Engineer: The target is isochorismate-pyruvate lyase from Ruminiclostridium: MKEELEAVRAEIDNIDNIIVDSLVKRINCVLKVVKYKTSEEDVIGCDRVKIVLDKVRNKAIEAGGHEEMIVEIYKQIIDVLTDMQLEILRSRNE

The starting nanobody, numbered sequentially along its chain, is: QVQLVESGGGLVQPGGSLRLSCAASGIISNANYLGWYRQAPGKQRELVARSTRFVSATYADSVKGRFTISRDNDKSTVYLQMNSLKPEDTAVYYCNIETRRRLSAEWDNSWGQGTQVTVSS

All structures and binding effects here are computed estimates, with no experimental test behind them.

The first trial is L103→S in the binder's CDR3. What does it do?

Analyst: The leucine rests against target K75 and D79, and its backbone hydrogen-bonds to D79. The variant is predicted to bind about equally well, so the starting design remains the incumbent. Serine loses the packing but keeps the backbone bond, which suggests that the side chain adds little in this design.

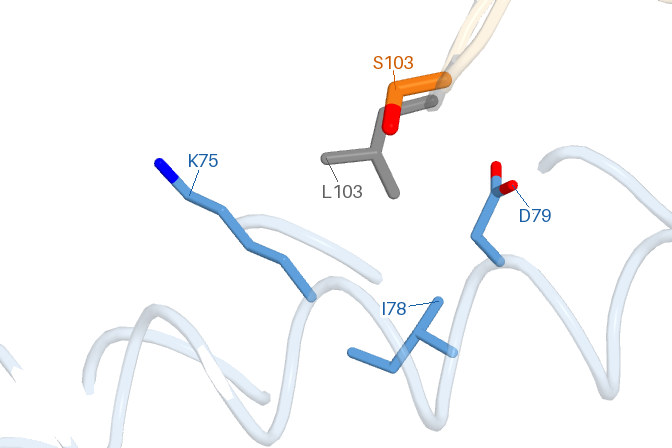
L103→S beside target K75, I78 and D79, with the old side chain gray, the new one orange and target residues blue. Dashes in these pictures mark polar contacts in a single prediction; the text follows the consensus of the predictions, so the two can differ.

Engineer: What about its CDR3 neighbor, R102→H?

Analyst: The arginine only grazes target E72, K75, Q76 and D79. Predicted binding is essentially unchanged, and the incumbent stays. Histidine leans on D79 and hydrogen-bonds to it, apparently without adding much.

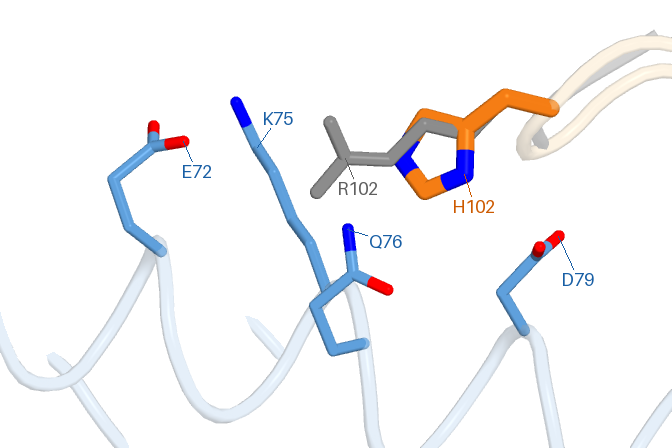
R102→H with target E72, K75, Q76 and D79.

Engineer: In CDR1, N32 hydrogen-bonds to target D83. How does N32→D fare?

Analyst: It is predicted to bind far worse and is dropped. No reliable bound arrangement emerges, so its contacts are unknown. Probably, replacing a hydrogen-bond donor with a negative charge beside D83 turns attraction into repulsion.

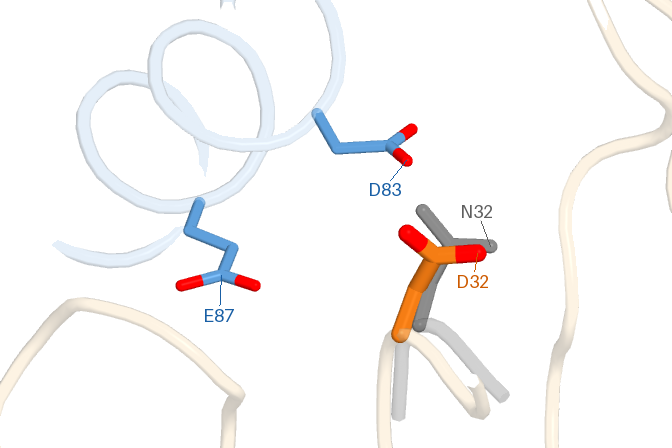
N32→D with target D83 and E87.

Engineer: Next comes Y33→F/T52→K, spanning CDR1 and CDR2.

Analyst: Y33 lies against target E87 and R90 and hydrogen-bonds to the backbone of L86. T52 touches and hydrogen-bonds to E87. The pair is predicted to bind better and becomes the incumbent.

F33 keeps the packing without the hydrogen bond. K52 still touches E87, but now hydrogen-bonds to target S91 and forms a salt bridge with E94. Binder T58 also gains packing and a hydrogen bond with E94, and binder W107 bonds to target E40. Lysine's reach and charge plausibly suit this acidic end of the target, though the trial cannot divide the credit.

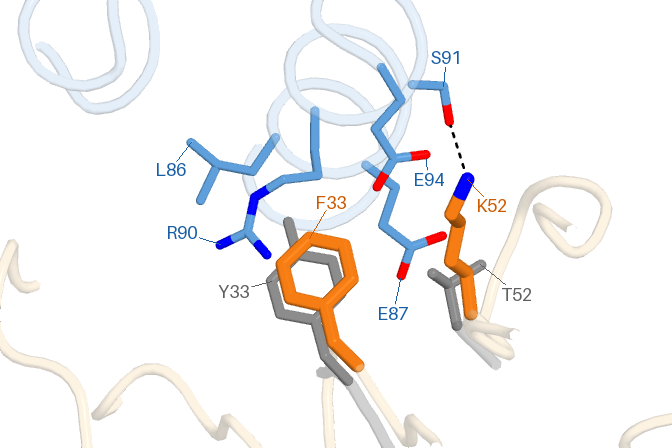
Y33→F/T52→K with target L86, E87, R90, S91 and E94.

Engineer: In this incumbent, binder R102 rests on target D79. What happens with R102→P?

Analyst: Modeled binding holds level, and the incumbent stands. Proline hardly reaches D79, so the arginine's contact appears dispensable.

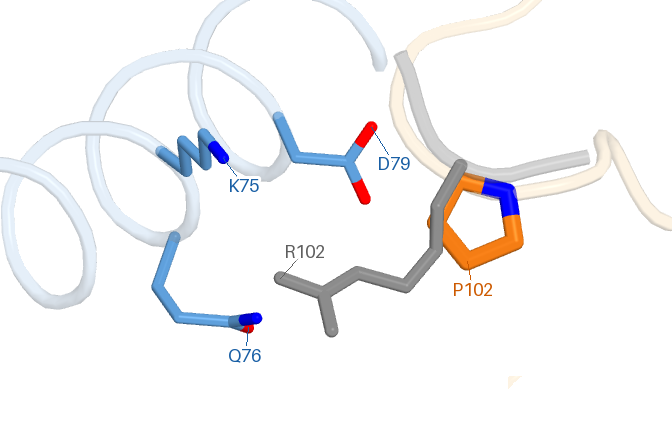
R102→P with target K75, Q76 and D79.

Engineer: And R102→F, replacing that same contact with D79?

Analyst: This variant is predicted to bind better and takes over as the incumbent. The ring lies across target K75, Q76 and D79, while binder L103 gains contact with target I78. Polar residues have nonpolar stretches in their side chains, and phenylalanine likely covers these more fully than arginine, histidine or proline does.

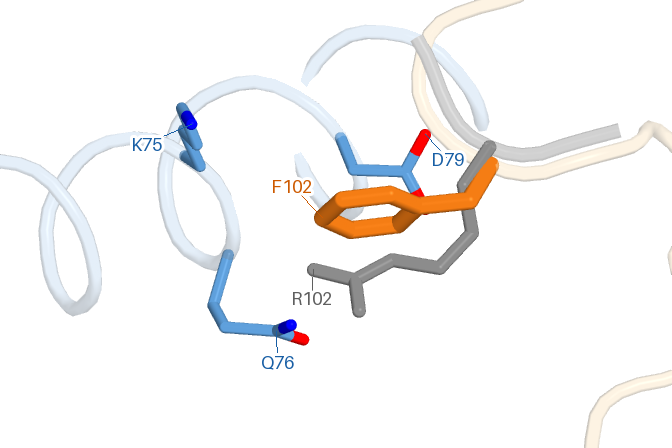
R102→F with target K75, Q76 and D79.

Engineer: What does F54→Y do in CDR2?

Analyst: F54 sits against target V80, D83, M84 and E87, with a backbone hydrogen bond to E87. The prediction shows no real difference, so phenylalanine stays. Tyrosine makes the same contacts, suggesting that the ring does the work and the hydroxyl is merely tolerated.

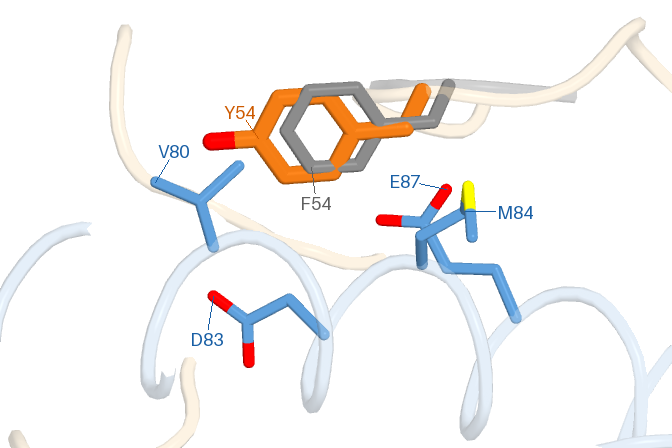
F54→Y with target V80, D83, M84 and E87.

Engineer: Binder F33 lies against target E87 and R90. What if F33→Y restores the original residue?

Analyst: The reversion is predicted to bind worse, so F33 stays. Tyrosine keeps the packing and hydrogen-bonds to R90, which binder W107 now touches too. Binder R50 is no longer close to R90's like charge. However, binder E98 loses its salt bridge to R90, and K52 loses contact with E87.

The hydroxyl may rearrange the contacts around R90 at a net cost. This isolates a benefit of phenylalanine, at least with K52 and F102 present.

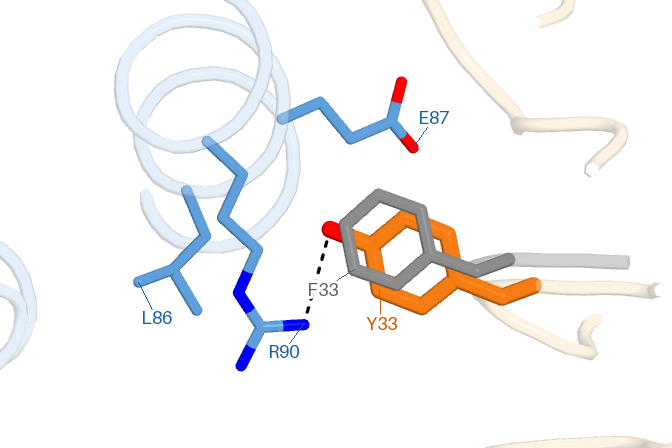
F33→Y with target L86, E87 and R90.

Engineer: How about R50→Q/F102→A?

Analyst: In CDR2, R50 forms a salt bridge with target E94 while sitting near the positive R90. F102 covers target K75, Q76 and D79. Together the substitutions are predicted to bind far worse and are discarded.

Q50 only brushes R90, and A102 scarcely reaches D79. Binder L103 loses target I78, although binder V55 gains I88. Any relief from repulsion seems outweighed by the lost salt bridge, the lost ring, or both.

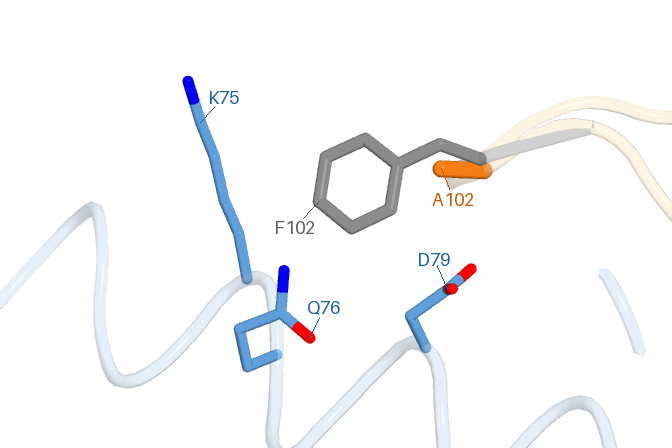
F102→A with target K75, Q76 and D79.

Engineer: Then K52→N/F102→R?

Analyst: K52 engages target E87, S91 and E94, and F102 spans K75, Q76 and D79. This pair is predicted to bind much worse, leaving the incumbent in place. N52 retains only E87, R102 retains only D79, and binder T58 loses its hold on E94. Arginine is already known to trail phenylalanine at 102 in the predictions. The shorter, neutral asparagine may add to the loss, but it is not tested alone.

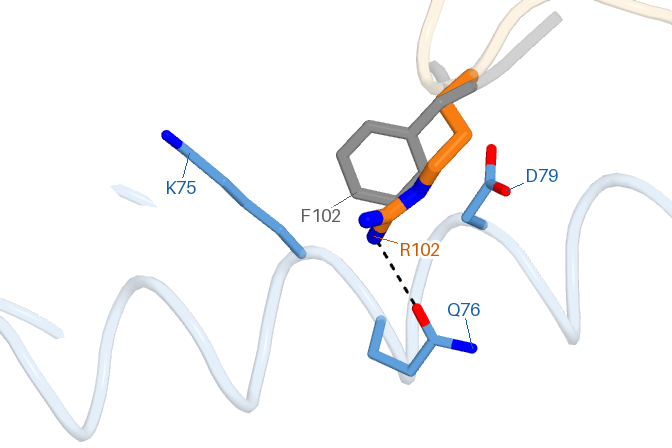
F102→R with target K75, Q76 and D79.

Engineer: What about F33→Y/W107→F?

Analyst: F33 contacts target E87 and R90, while W107 in CDR3 rests on L86 and hydrogen-bonds to E40. The combination is predicted to bind worse and is set aside. Y33 touches and hydrogen-bonds to R90 but leaves E87. F107, lacking tryptophan's ring NH, loses the E40 bond and contacts R90 instead of L86. Binder T58 also loses its packing against E94. Since F33→Y is unfavorable alone, the effect of W107→F remains uncertain.

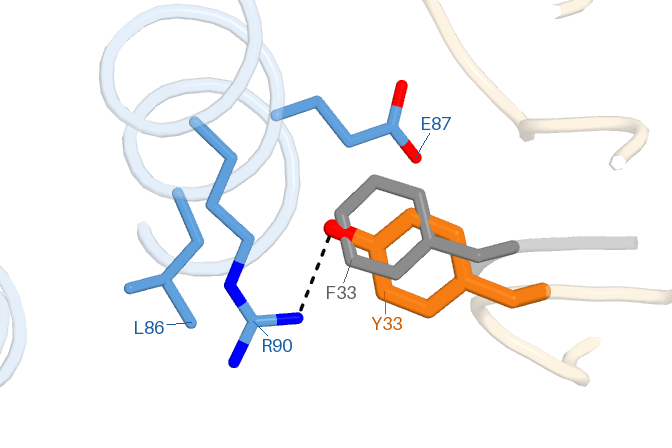
F33→Y with target L86, E87 and R90.

Engineer: S104, also in CDR3, only skims target I44. What comes of S104→Y?

Analyst: It is predicted to bind far worse, and serine stays. Tyrosine likewise just skims I44, so the contacts do not explain the drop. A bulky ring might disturb the loop's shape, but that is conjecture.

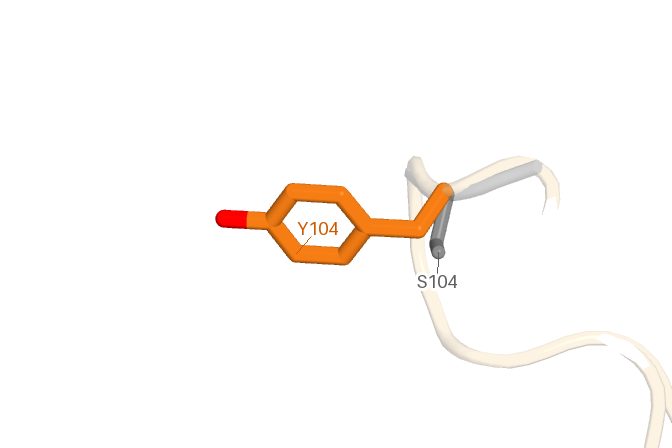
S104→Y, with no target residue near enough to be drawn.

Engineer: And F33→I/T58→I?

Analyst: F33 lies against target E87 and R90, and T58 in CDR2 touches and hydrogen-bonds to E94. The variant is predicted to bind much worse and is not kept. I33 makes only glancing contact with R90, as I58 does with E94. Binder W107 gains R90, but the hydrogen bonds from binder N32 to D83 and from K52 to S91 disappear. Isoleucine offers neither a flat ring nor a hydroxyl, and either loss could be responsible.

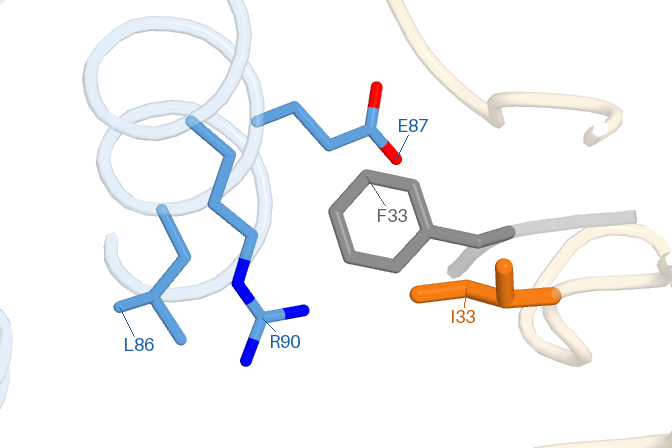
F33→I with target L86, E87 and R90.

Engineer: What is the result of V55→I/F102→A?

Analyst: V55 in CDR2 touches target E87 and bonds to it through the backbone, while F102 covers K75, Q76 and D79. The pair is predicted to bind far worse, so the incumbent holds. I55 keeps valine's contacts and adds target I88, whereas A102 almost loses touch with D79. Losing the ring is the likelier cause, although neither substitution is tested alone.

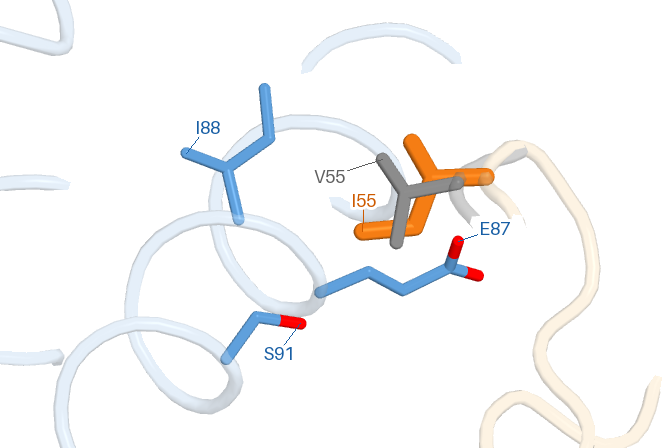
V55→I with target E87, I88 and S91.

Engineer: Binder L103 now contacts target K75, I78 and D79, with its backbone bond to D79. What does L103→Q do?

Analyst: Glutamine is predicted to bind worse, so leucine remains. It keeps everything except the contact with I78, a nonpolar partner better suited to leucine. The starting design lacks that contact, which may explain why serine is tolerated there.

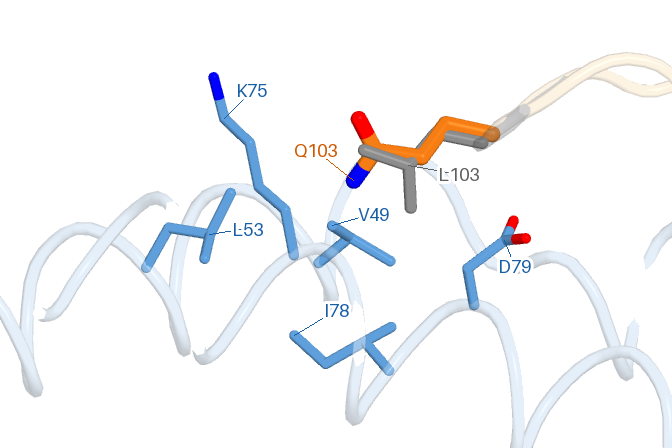
L103→Q with target V49, L53, K75, I78 and D79.

Engineer: How does V55→R turn out?

Analyst: Valine again starts with packing and a backbone bond to target E87. Arginine is predicted to bind better and becomes the incumbent. It preserves both and reaches target I88. Its long side chain may supply useful packing, and its charge may suit the acidic surroundings, though no new salt bridge appears. Isoleucine also reaches I88, but the accompanying F102→A obscures that comparison.

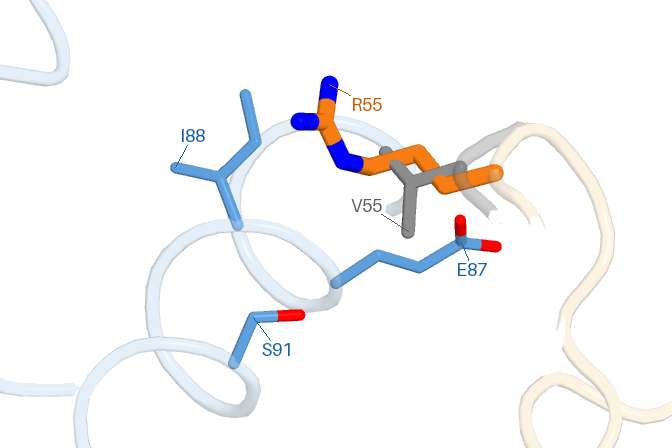
V55→R with target E87, I88 and S91.

Engineer: Which design is best overall?

Analyst: The one carrying Y33→F/T52→K/V55→R/R102→F. It is predicted to bind far better than the start, with a confidently modeled interface. Its sequence is: QVQLVESGGGLVQPGGSLRLSCAASGIISNANFLGWYRQAPGKQRELVARSKRFRSATYADSVKGRFTISRDNDKSTVYLQMNSLKPEDTAVYYCNIETRRFLSAEWDNSWGQGTQVTVSS

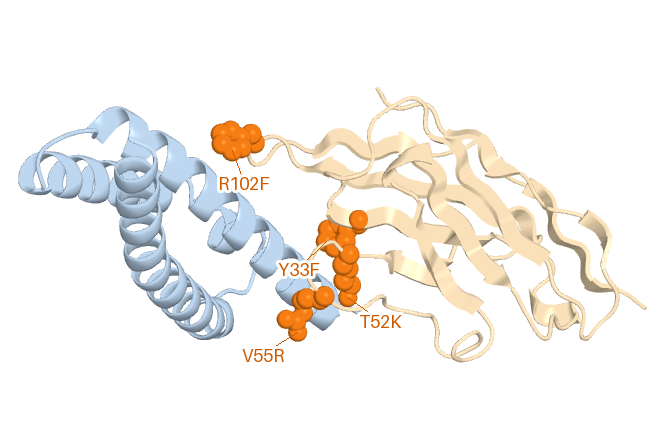
The final complex, with the target pale blue, the binder pale orange and side chains that differ from the start as orange spheres.

Engineer: What does this target want from a binder?

Analyst: The predictions favor donors and positive charges facing its acidic helical stretch. Binder N32, R53 and R100 engage target D83, with R100 also pairing with D79. Binder R50, K52 and T58 gather around target E94, and R55 lies against E87 and I88. The target's positive R90 takes an acidic partner, binder E98. Several of these roles rest on modeled contacts rather than isolated substitutions.

The predictions also favor well-placed nonpolar surfaces: phenylalanine at binder 33 against E87 and R90, phenylalanine or tyrosine at 54 over V80 and M84, phenylalanine at 102 across K75, Q76 and D79, and leucine at 103 against I78.

They argue against aspartate at binder 32, tyrosine at 33 or 104, and glutamine at 103. Combinations that remove the ring at 102 or the contacts with target E94 also fare poorly in the models.